# A Minibinder for a Putative PIN-Family Toxin from Actinomycetota

The target is a putative toxin-antitoxin system toxin component of the PIN family, from Actinomycetota.

Target sequence: MISAVLDTNTTVSGVGWGGTPGALLDATLAGHCEIVTSPALLDELRRVLSYPKLQAVIGDADELIELLALAAVVVAPTETVELARDPDDDRLIEAALGANADVIVTGDQDLLSLGHIDEIQVLTPREFLEALRPDS

Starting minibinder: QKHYLKFRALKLFVRNFLSREGSNAFEEAFAELKEFLEENGAEFDEEEMRAMARNLARKIRRRRQ

Structure prediction before any mutation:
């Protein structure tokens, strides 16, 4: 089973507006892929989901966090890194390394330009969803 | 908005599944999930939602073991 870490923007987009990120979250909830997260990533997600504008669209952030934490594998990374320009991206990389995830899913071009980190692929939500589907 | 309703429905399923015991717990909690989506006018694929509910139920049972 393929495992991935999702950046916060992908998760927020999927919950609020659906689309390709939404289909990815559906696949996670149905057990077709394994999502890895961490306390730091869940804290970031909670902060973003708590913005009043997003709560008007999405509803209670804690309710969503509880559901996602149930569906995901939560790891506590033991190593820290300084690989990205944005320290929040380092939290994403740390979770992926800590769980030995197959993929980091992001729309961030700075991360995408890396292509991979060790054996971890950096993919867009569309690229990852395509990798989950059988050939037609 | 539509995807958010799915997450609320799944959270409702989890709450109801946790509060019930016996062989009917899954189907009773799932029936309430469907009712929630129907009452809110959400379009959904029943088989897709059932797969999600089954996966969540499995994870709940694993954590209780």
């Amino acid at each position: 089973m393929i495992s991935a870490v999702l950046d916060t923007n992908t998760t927020v987009s999927g919950v609020g507006w659906g689309g390709t990120p939404g289909a990815l979250l559906d696949a996670t909830l149905a057990g077709h892929c394994e999502i890895v997260t961490s306390p730091a990533l869940l804290d970031e997600l909670r902060r973003v989901l708590s913005y009043p504008k997003l709560q008007a669209v999405i509803g209670d952030a804690d309710e969503l966090i509880e559901l996602l934490a149930l569906a995901a594998v939560v790891v506590a990374p033991t190593e820290t890194v300084e690989l990205a320009r944005d320290p929040d991206d380092d939290r994403l990389i740390e979770a992926a390394l800590g769980a030995n995830a197959d993929v980091i899913v992001t729309g961030d071009q700075d991360l995408l330009s890396l292509g991979h980190i060790d054996e971890i692929q950096v993919l867009t939500p569309r690229e990852f969803l395509e990798a989950l589907r059988p050939d037609s | 908005q539509k995807h958010y309703l799915k997450f609320r429905a799944l959270k409702l399923f989890v709450r109801n599944f946790l509060s019930r015991e016996g062989s009917n717990a899954f189907e009773e909690a799932f029936a309430e999930l469907k009712e929630f989506l129907e009452e809110n006018g959400a379009e959904f694929d029943e088989e897709e939602m059932r797969a999600m509910a089954r996966n969540l139920a499995r994870k709940i049972r694993r954590r209780r073991q």

Everything here, structures and effects alike, was computed by a structure prediction model; no binding was measured.

## The inner face of helix 1

The first variant carried a single edit, F to M at position 7 in helix 1 of the binder. Predicted affinity hardly moved, so F7 stayed in the working design. The phenylalanine had rested against the target's V15, L25, L29, L64 and L67, and the methionine kept all of these but V15. The likely reason for the small effect is that one sizeable nonpolar side chain replaced another.

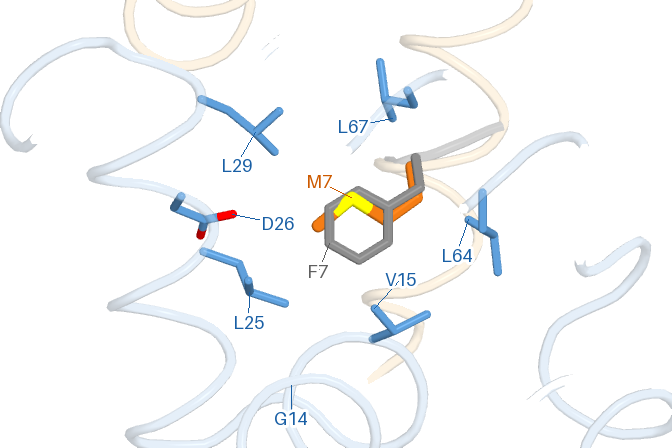
Close-up of the F to M edit at position 7, with the old side chain in gray, the new one in orange and the target's V15, L25, L29, L64 and L67 in blue. Only one of the repeated predictions is pictured each time, with dashes for its possible hydrogen bonds; only those that persist from model to model count as bonds in the text.

Next door, the second variant changed R to K at position 8. The calculation saw no real difference, and R8 was kept. The arginine made only light contact with the target's E63; the lysine shifted that light contact to the target's I58. Nearby, the binder's K11 no longer rested against the target's E66. Since both side chains are positively charged and neither was much engaged, a flat result is plausible.

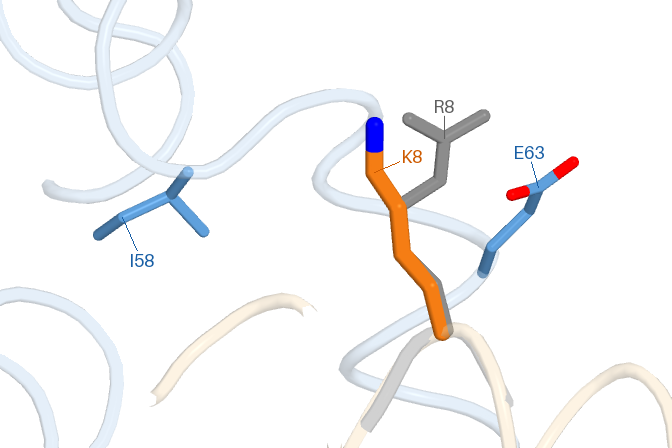
The R to K edit at position 8, shown with the target's I58 and E63.

The same position was then changed from R to F. Computed binding again stayed level, and R8 remained. This time the new side chain did find a surface, settling against the target's I58 and G59, while the binder's L10 picked up the target's L29. K11, however, lost its contact with the target's E63. One possible reading is that the added nonpolar contact was offset by giving up a positive charge near an acidic residue.

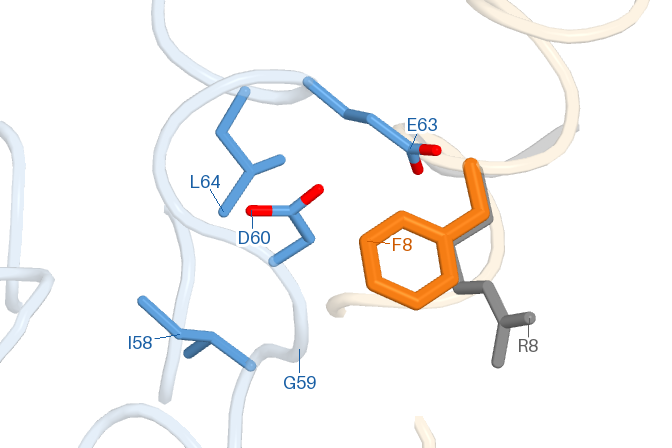
The R to F edit at position 8, shown with the target's I58, G59 and E63.

Another variant paired F to L at position 7 with V to I at position 14, further along the same helix. Neither direction was favored, and the working design kept F7 and V14. L7 held on to the target's V15, L64 and L67 but let go of L25 and L29, while I14 stayed against the target's L70 just as the valine had. Both edits kept the surface nonpolar, which may be why so little changed, though the pair cannot be separated.

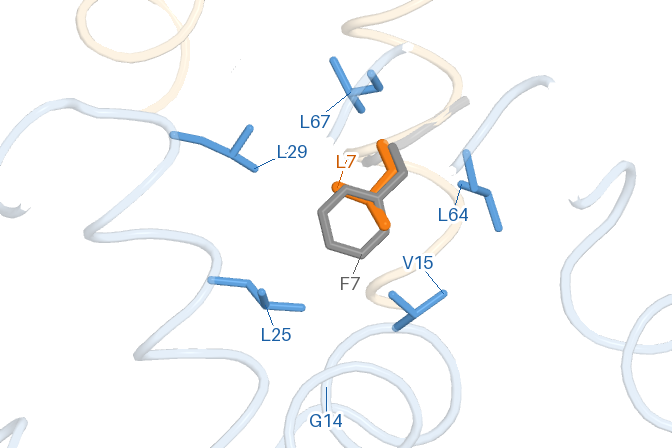
The F to L edit at position 7, shown with the target's V15, L25, L29, L64 and L67.

## Helix 3 against L70 and A71

Attention moved to helix 3 of the binder with an L to M edit at position 56. Predicted affinity was essentially unchanged, and L56 was retained. The leucine had sat against the target's L67, L70 and A71; the methionine gave up L67 and reached L29 instead. The binder's L10 also met the target's L29, and its K59 formed a salt bridge with the target's E34. As at position 7, swapping one nonpolar side chain for another of similar size probably preserved most of what mattered.

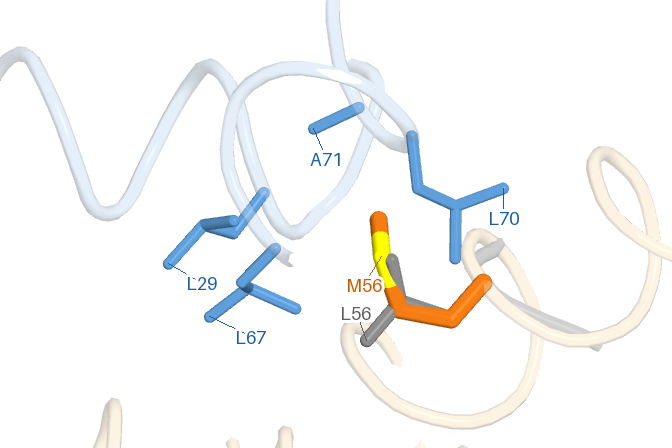
The L to M edit at position 56, shown with the target's L29, L67, L70 and A71.

The next variant made two neighboring edits on helix 3: K to I at position 59 and I to Y at position 60. Predicted affinity decreased, and both edits were dropped. K59 had lain along the target's L70 and A71, but I59 kept only L70. I60 had been seated on L70, where Y60 made just a glancing contact. The binder's L56 also lost L70 and A71. The side chain of R63 did gain a hydrogen bond to the backbone of the target's A72, but this evidently did not compensate. Thinner nonpolar contact around L70 and A71 is a reasonable explanation, though which edit caused it is unknown.

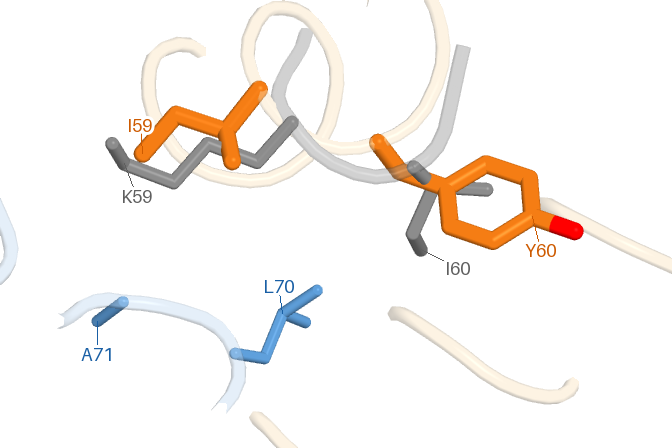
The K to I edit at position 59 and the I to Y edit at position 60, shown with the target's L70 and A71.

One turn further along, R was changed to L at position 63. The calculation was indifferent, and R63 stayed. The arginine's side chain had hydrogen-bonded to the backbone of the target's A69 and L70 and rested on L70; the leucine kept only a slight touch on L70. K11 also lost its contact with the target's E66, apart from their salt bridge. That so much could go without a penalty suggests that these polar contacts at the end of the helix add little to the prediction.

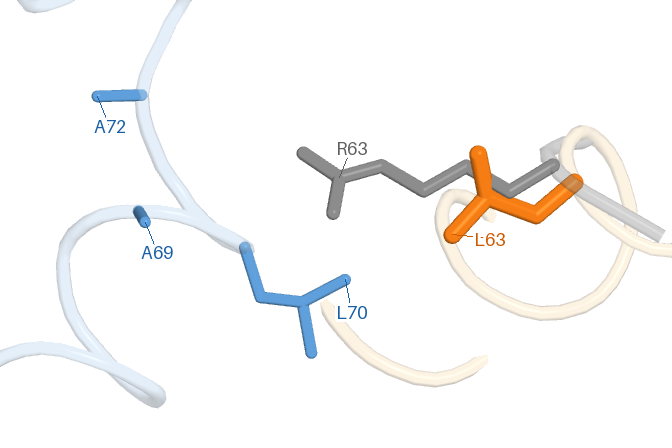
The R to L edit at position 63, shown with the target's A69, L70 and A72.

## Charged and polar positions on both helices

A two-edit variant put tyrosine in place of lysine twice: K to Y at position 11 on helix 1 and K to Y at position 59 on helix 3. Computed binding held steady, and both lysines were kept. Y11 still lay against the target's E63 and E66, with a hydrogen bond to E66 replacing the lysine's salt bridge. Y59 kept the target's A71 but not L70. Elsewhere, the binder's R8 formed a salt bridge with the target's E63, while H3 lost its contact with G22 and its hydrogen bond to D26. Tyrosine can be both polar and nonpolar, which may have let it stand in at position 11.

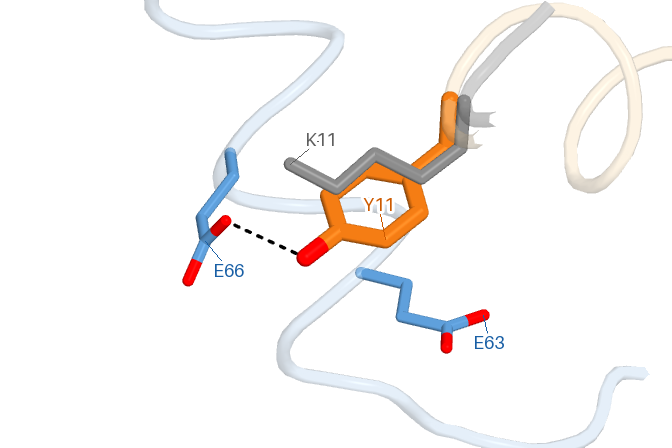
The K to Y edit at position 11, shown with the target's E63 and E66.

The following variant swapped charges at two helix 3 positions, with E to R at position 48 and R to E at position 63. The result was neutral, and neither edit was carried forward. E48 had placed a negative charge close to the target's D26, also negative; R48 made a salt bridge there instead. E63 lost the arginine's hydrogen bonds to the backbone of the target's A69 and L70. The binder's H3 moved from the target's G22 and D26 to W17. A gain at one position may have been canceled at the other, but the pair cannot show it.

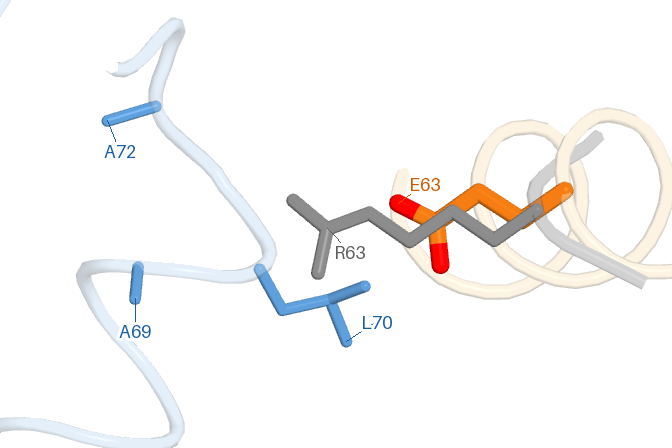
The R to E edit at position 63, shown with the target's A69, L70 and A72.

Position 48 came up again, now as E to N, together with M to T at position 52. Predicted affinity showed no clear shift, so E48 and M52 stayed. N48 made light contact with the target's D26 and A30. T52 kept the target's L29 but lost D26 and A30, which the longer methionine had covered. The binder's H3, F7 and N55 each gave up a contact too, while K59 gained a salt bridge with the target's E34. Relief of the like charges at D26 may have been balanced by the smaller side chain at position 52.

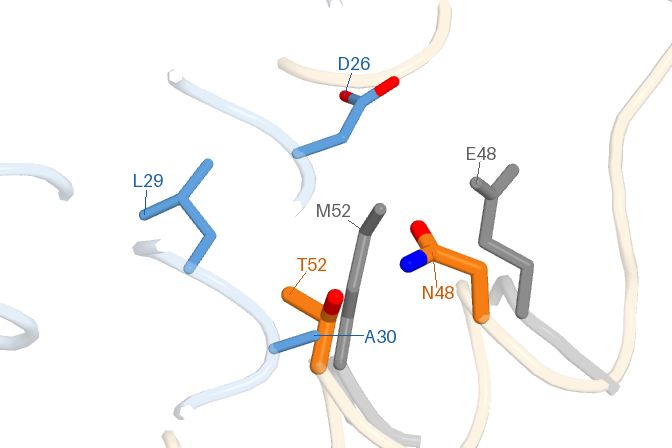
The E to N edit at position 48 and the M to T edit at position 52, shown with the target's D26, L29 and A30.

## The start of helix 1, around D26 and W17

Near the beginning of the binder, H was changed to R at position 3. The calculation gave it no preference over the histidine, which was kept. H3 had touched the target's G18 and G22 and hydrogen-bonded to D26. R3 stayed on G18, made a salt bridge with D26, and used its side chain to hydrogen-bond to the backbone of G14. Because the binder's K6 already paired with D26, a second positive charge there may have had little to add.

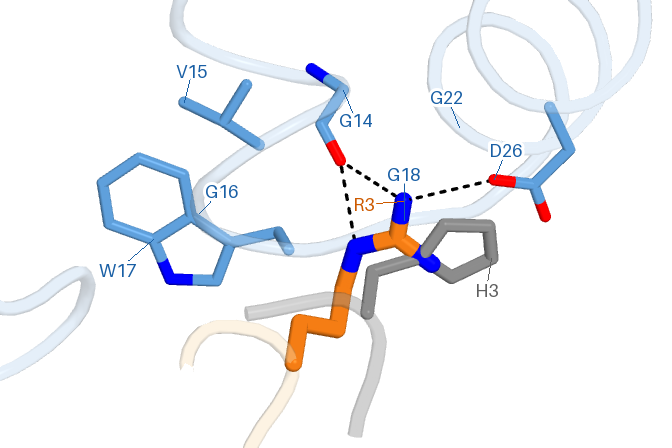
The H to R edit at position 3, shown with the target's G14, G18, G22 and D26.

The next variant combined F to Y at position 7 with L to V at position 10, both on helix 1. Predicted affinity increased, and both edits entered the working design. Y7 kept the target's V15 and L29, released L25, L64 and L67, and gained a hydrogen bond to D26. V10 stayed against the target's L67, as the leucine had. H3 moved away from G22 and D26 to W17, where its side chain hydrogen-bonded to the backbone. Tyrosine plausibly suits this spot by offering an aromatic ring to the nonpolar residues and a polar group to D26, but the pair alone does not say which edit mattered.

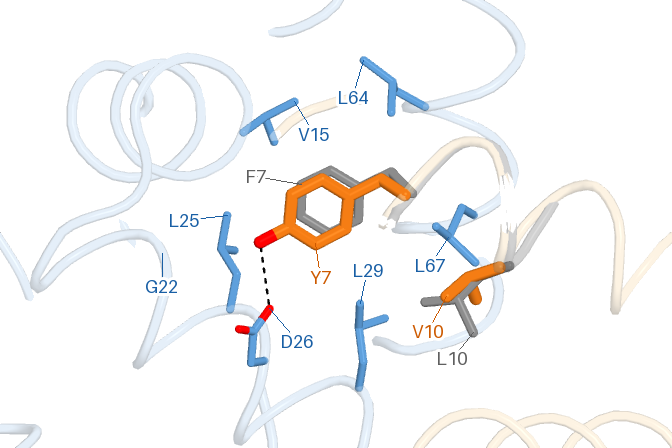
The F to Y edit at position 7 and the L to V edit at position 10, shown with the target's V15, L25, D26, L29 and L67.

With Y7 and V10 in place, a single edit changed Y to M at position 7. It was disfavored by the calculation, and Y7 stayed. M7 still met the target's L29 but lost V15 and the hydrogen bond to D26. H3 slid back from W17 to G22 and D26, and the backbone hydrogen bond between the binder's Y4 and the target's V15 disappeared. Methionine is nonpolar and its side chain cannot replace tyrosine's polar contact, a likely part of the loss. Here the edit stood alone, so the drop does belong to position 7.

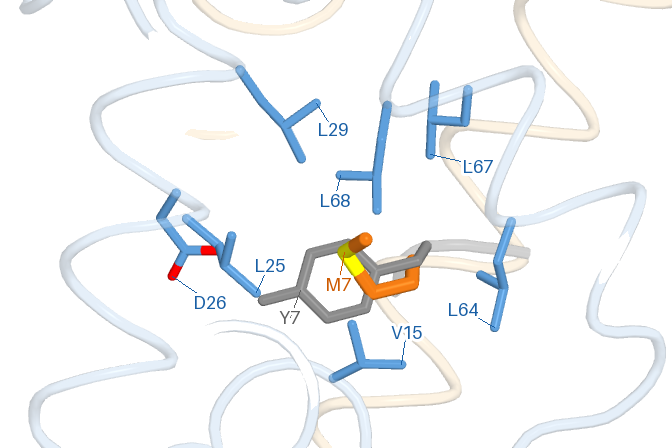
The Y to M edit at position 7, shown with the target's V15, L25, D26 and L29.

A different pair followed: Y to V at position 4, at the start of helix 1, and F to R at position 44, in a loop. Computed binding went down, and the working design kept Y4 and F44. Y4 had shared a backbone hydrogen bond with the target's V15 and covered V57 and I58. V4 only grazed those three residues. Position 44 had no steady contact with the target before or after. The much smaller valine probably left V57 and I58 less well covered, though the two edits were not tested apart here.

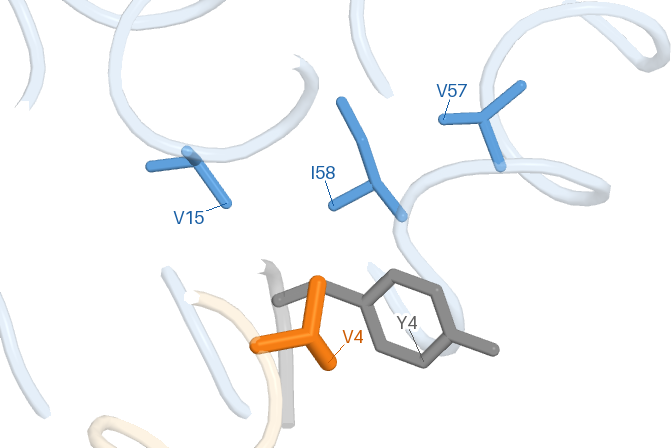
The Y to V edit at position 4, shown with the target's V15, V57 and I58.

Y to V at position 4 then returned alongside Y to M at position 7. Predicted affinity fell below that of the working design, which was left as it was. V4 now leaned on the target's G16 rather than V57 and I58, and its backbone bond with V15 was gone. M7 kept V15 and L29 without the hydrogen bond to D26. H3 again left W17. Since Y to M at position 7 had been unfavorable by itself, this result cannot show how much the valine added.

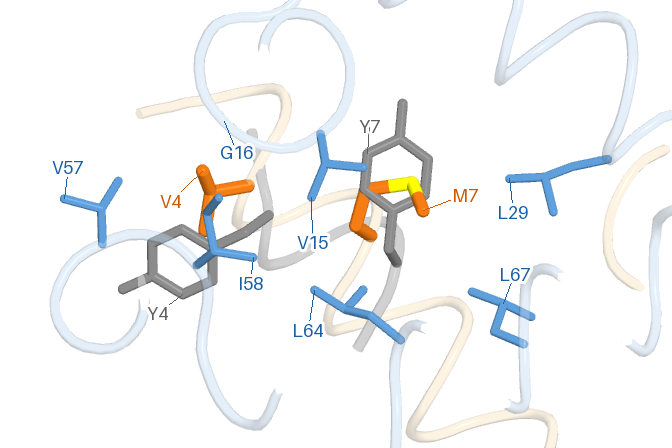
The Y to V edit at position 4 and the Y to M edit at position 7, shown with the target's V15, G16, L29, V57 and I58.

Two more helix 1 edits were tried together, K to R at position 6 and Y to I at position 7. This variant was disfavored, and K6 and Y7 remained. R6 preserved the salt bridge with the target's D26, as expected from its matching charge. I7 lost V15 and the hydrogen bond to D26, leaving only faint contact with the target's L29, L64 and L67. H3 once more exchanged W17 for G22 and D26. The loss of tyrosine's ring and polar group is the more visible change, but the pairing leaves some doubt.

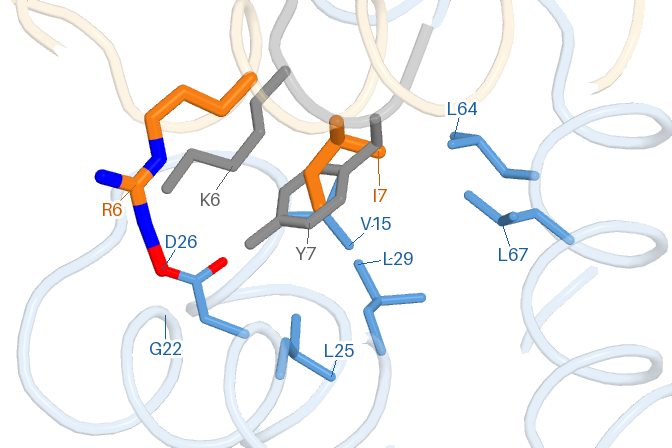
The K to R edit at position 6 and the Y to I edit at position 7, shown with the target's V15, D26, L29, L64 and L67.

Position 10 was then returned from V to L, along with F to R at position 44. Predicted affinity stayed level, so V10 and F44 were kept. Leucine and valine both sat against the target's L67, and R44 came only faintly near D26. Y7 gained the target's L64 and L67 but lost its hydrogen bond to D26. That is a useful caution: the hydrogen bond cannot be the whole story of why tyrosine does well at position 7.

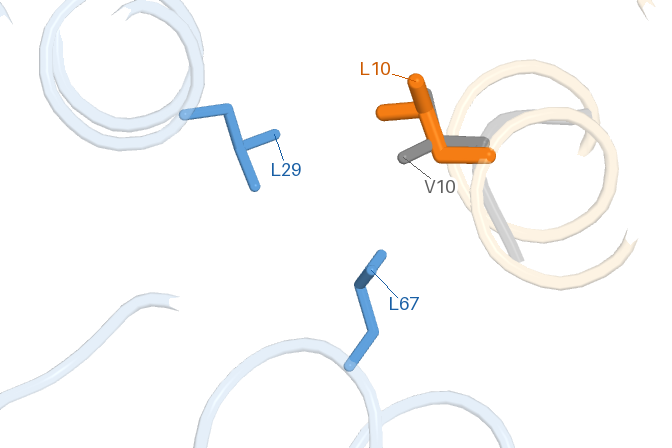
The V to L edit at position 10, shown with the target's L29 and L67.

A lone edit next took Y to F at position 4. The calculation rated the two equally, and Y4 stayed. The backbone hydrogen bond to the target's V15 was intact, and the ring still covered V57 and I58. The only thing removed was the tyrosine's hydroxyl, so the aromatic ring appears to be what counts here.

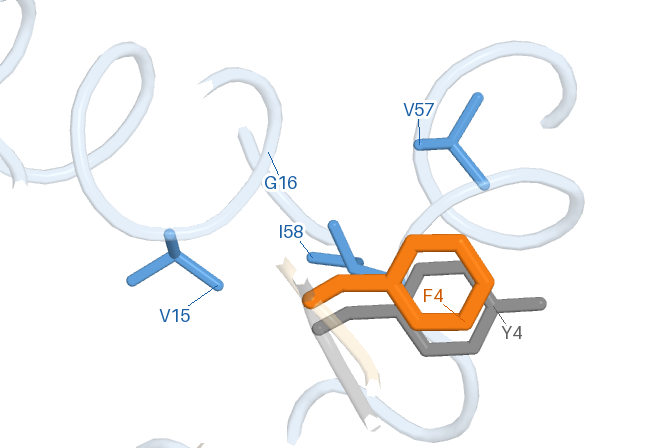
The Y to F edit at position 4, shown with the target's V15, V57 and I58.

## Helix 3 beside D26

The last variant changed E to L at position 48 on helix 3. It was favored by the calculation, and L48 joined the working design. The glutamate had held its negative charge close to the target's D26; the leucine rested against that residue instead. K59 lost its contact with the target's L70, apparently at little cost. Removing the clash of like charges probably helped, though the earlier arginine and asparagine variants also removed it without a gain, each with a second edit that may have hidden one.

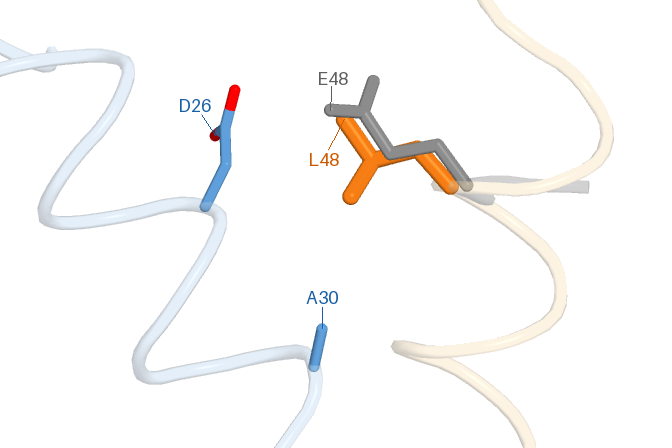
The E to L edit at position 48, shown with the target's D26 and A30.

## The finished design

The overall best is the working design after that edit. It differs from the start by Y7, V10 and L48, and its predicted affinity is far higher.

Final minibinder: QKHYLKYRAVKLFVRNFLSREGSNAFEEAFAELKEFLEENGAEFDEELMRAMARNLARKIRRRRQ

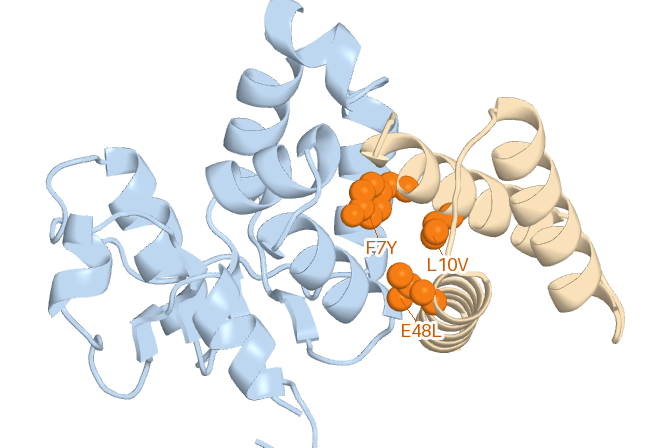
The whole final complex, with the target in pale blue, the binder in pale orange and the side chains that differ from the start as orange spheres.

## What this target wants from a binder

The predictions favor a binder that lays two helices across a largely nonpolar surface with acidic residues at its edges. On helix 1, position 7 is the most telling. Tyrosine is preferred there, near the target's V15, L29 and D26; methionine alone was worse, and isoleucine was worse alongside a second edit. Phenylalanine, methionine and leucine were interchangeable before tyrosine arrived.

Position 4 calls for an aromatic ring over the target's V57 and I58. Tyrosine and phenylalanine served equally, while valine appeared only in pairs that lost ground, so the case against it is strong but not isolated. Position 10 needs a nonpolar side chain against the target's L67, with leucine or valine both acceptable, and position 14 likewise suits valine or isoleucine against L70.

On helix 3, position 48 favors leucine beside D26, and a negative charge there is best avoided. Position 56 wants a nonpolar side chain, leucine or methionine, near L70 and A71. Changing positions 59 and 60 together to isoleucine and tyrosine is a combination to avoid, although tyrosine at 59 was tolerated in another pair.

Several positions are forgiving. Position 3 accepted histidine or arginine, position 8 took arginine, lysine or phenylalanine, and position 63 managed without its arginine. Lysine at positions 6 and 11 makes sensible partners for the target's D26 and E66, though neither was shown to be essential. The broader lesson is that an extra contact in a model does not guarantee better predicted binding: several variants gained salt bridges or hydrogen bonds and went nowhere.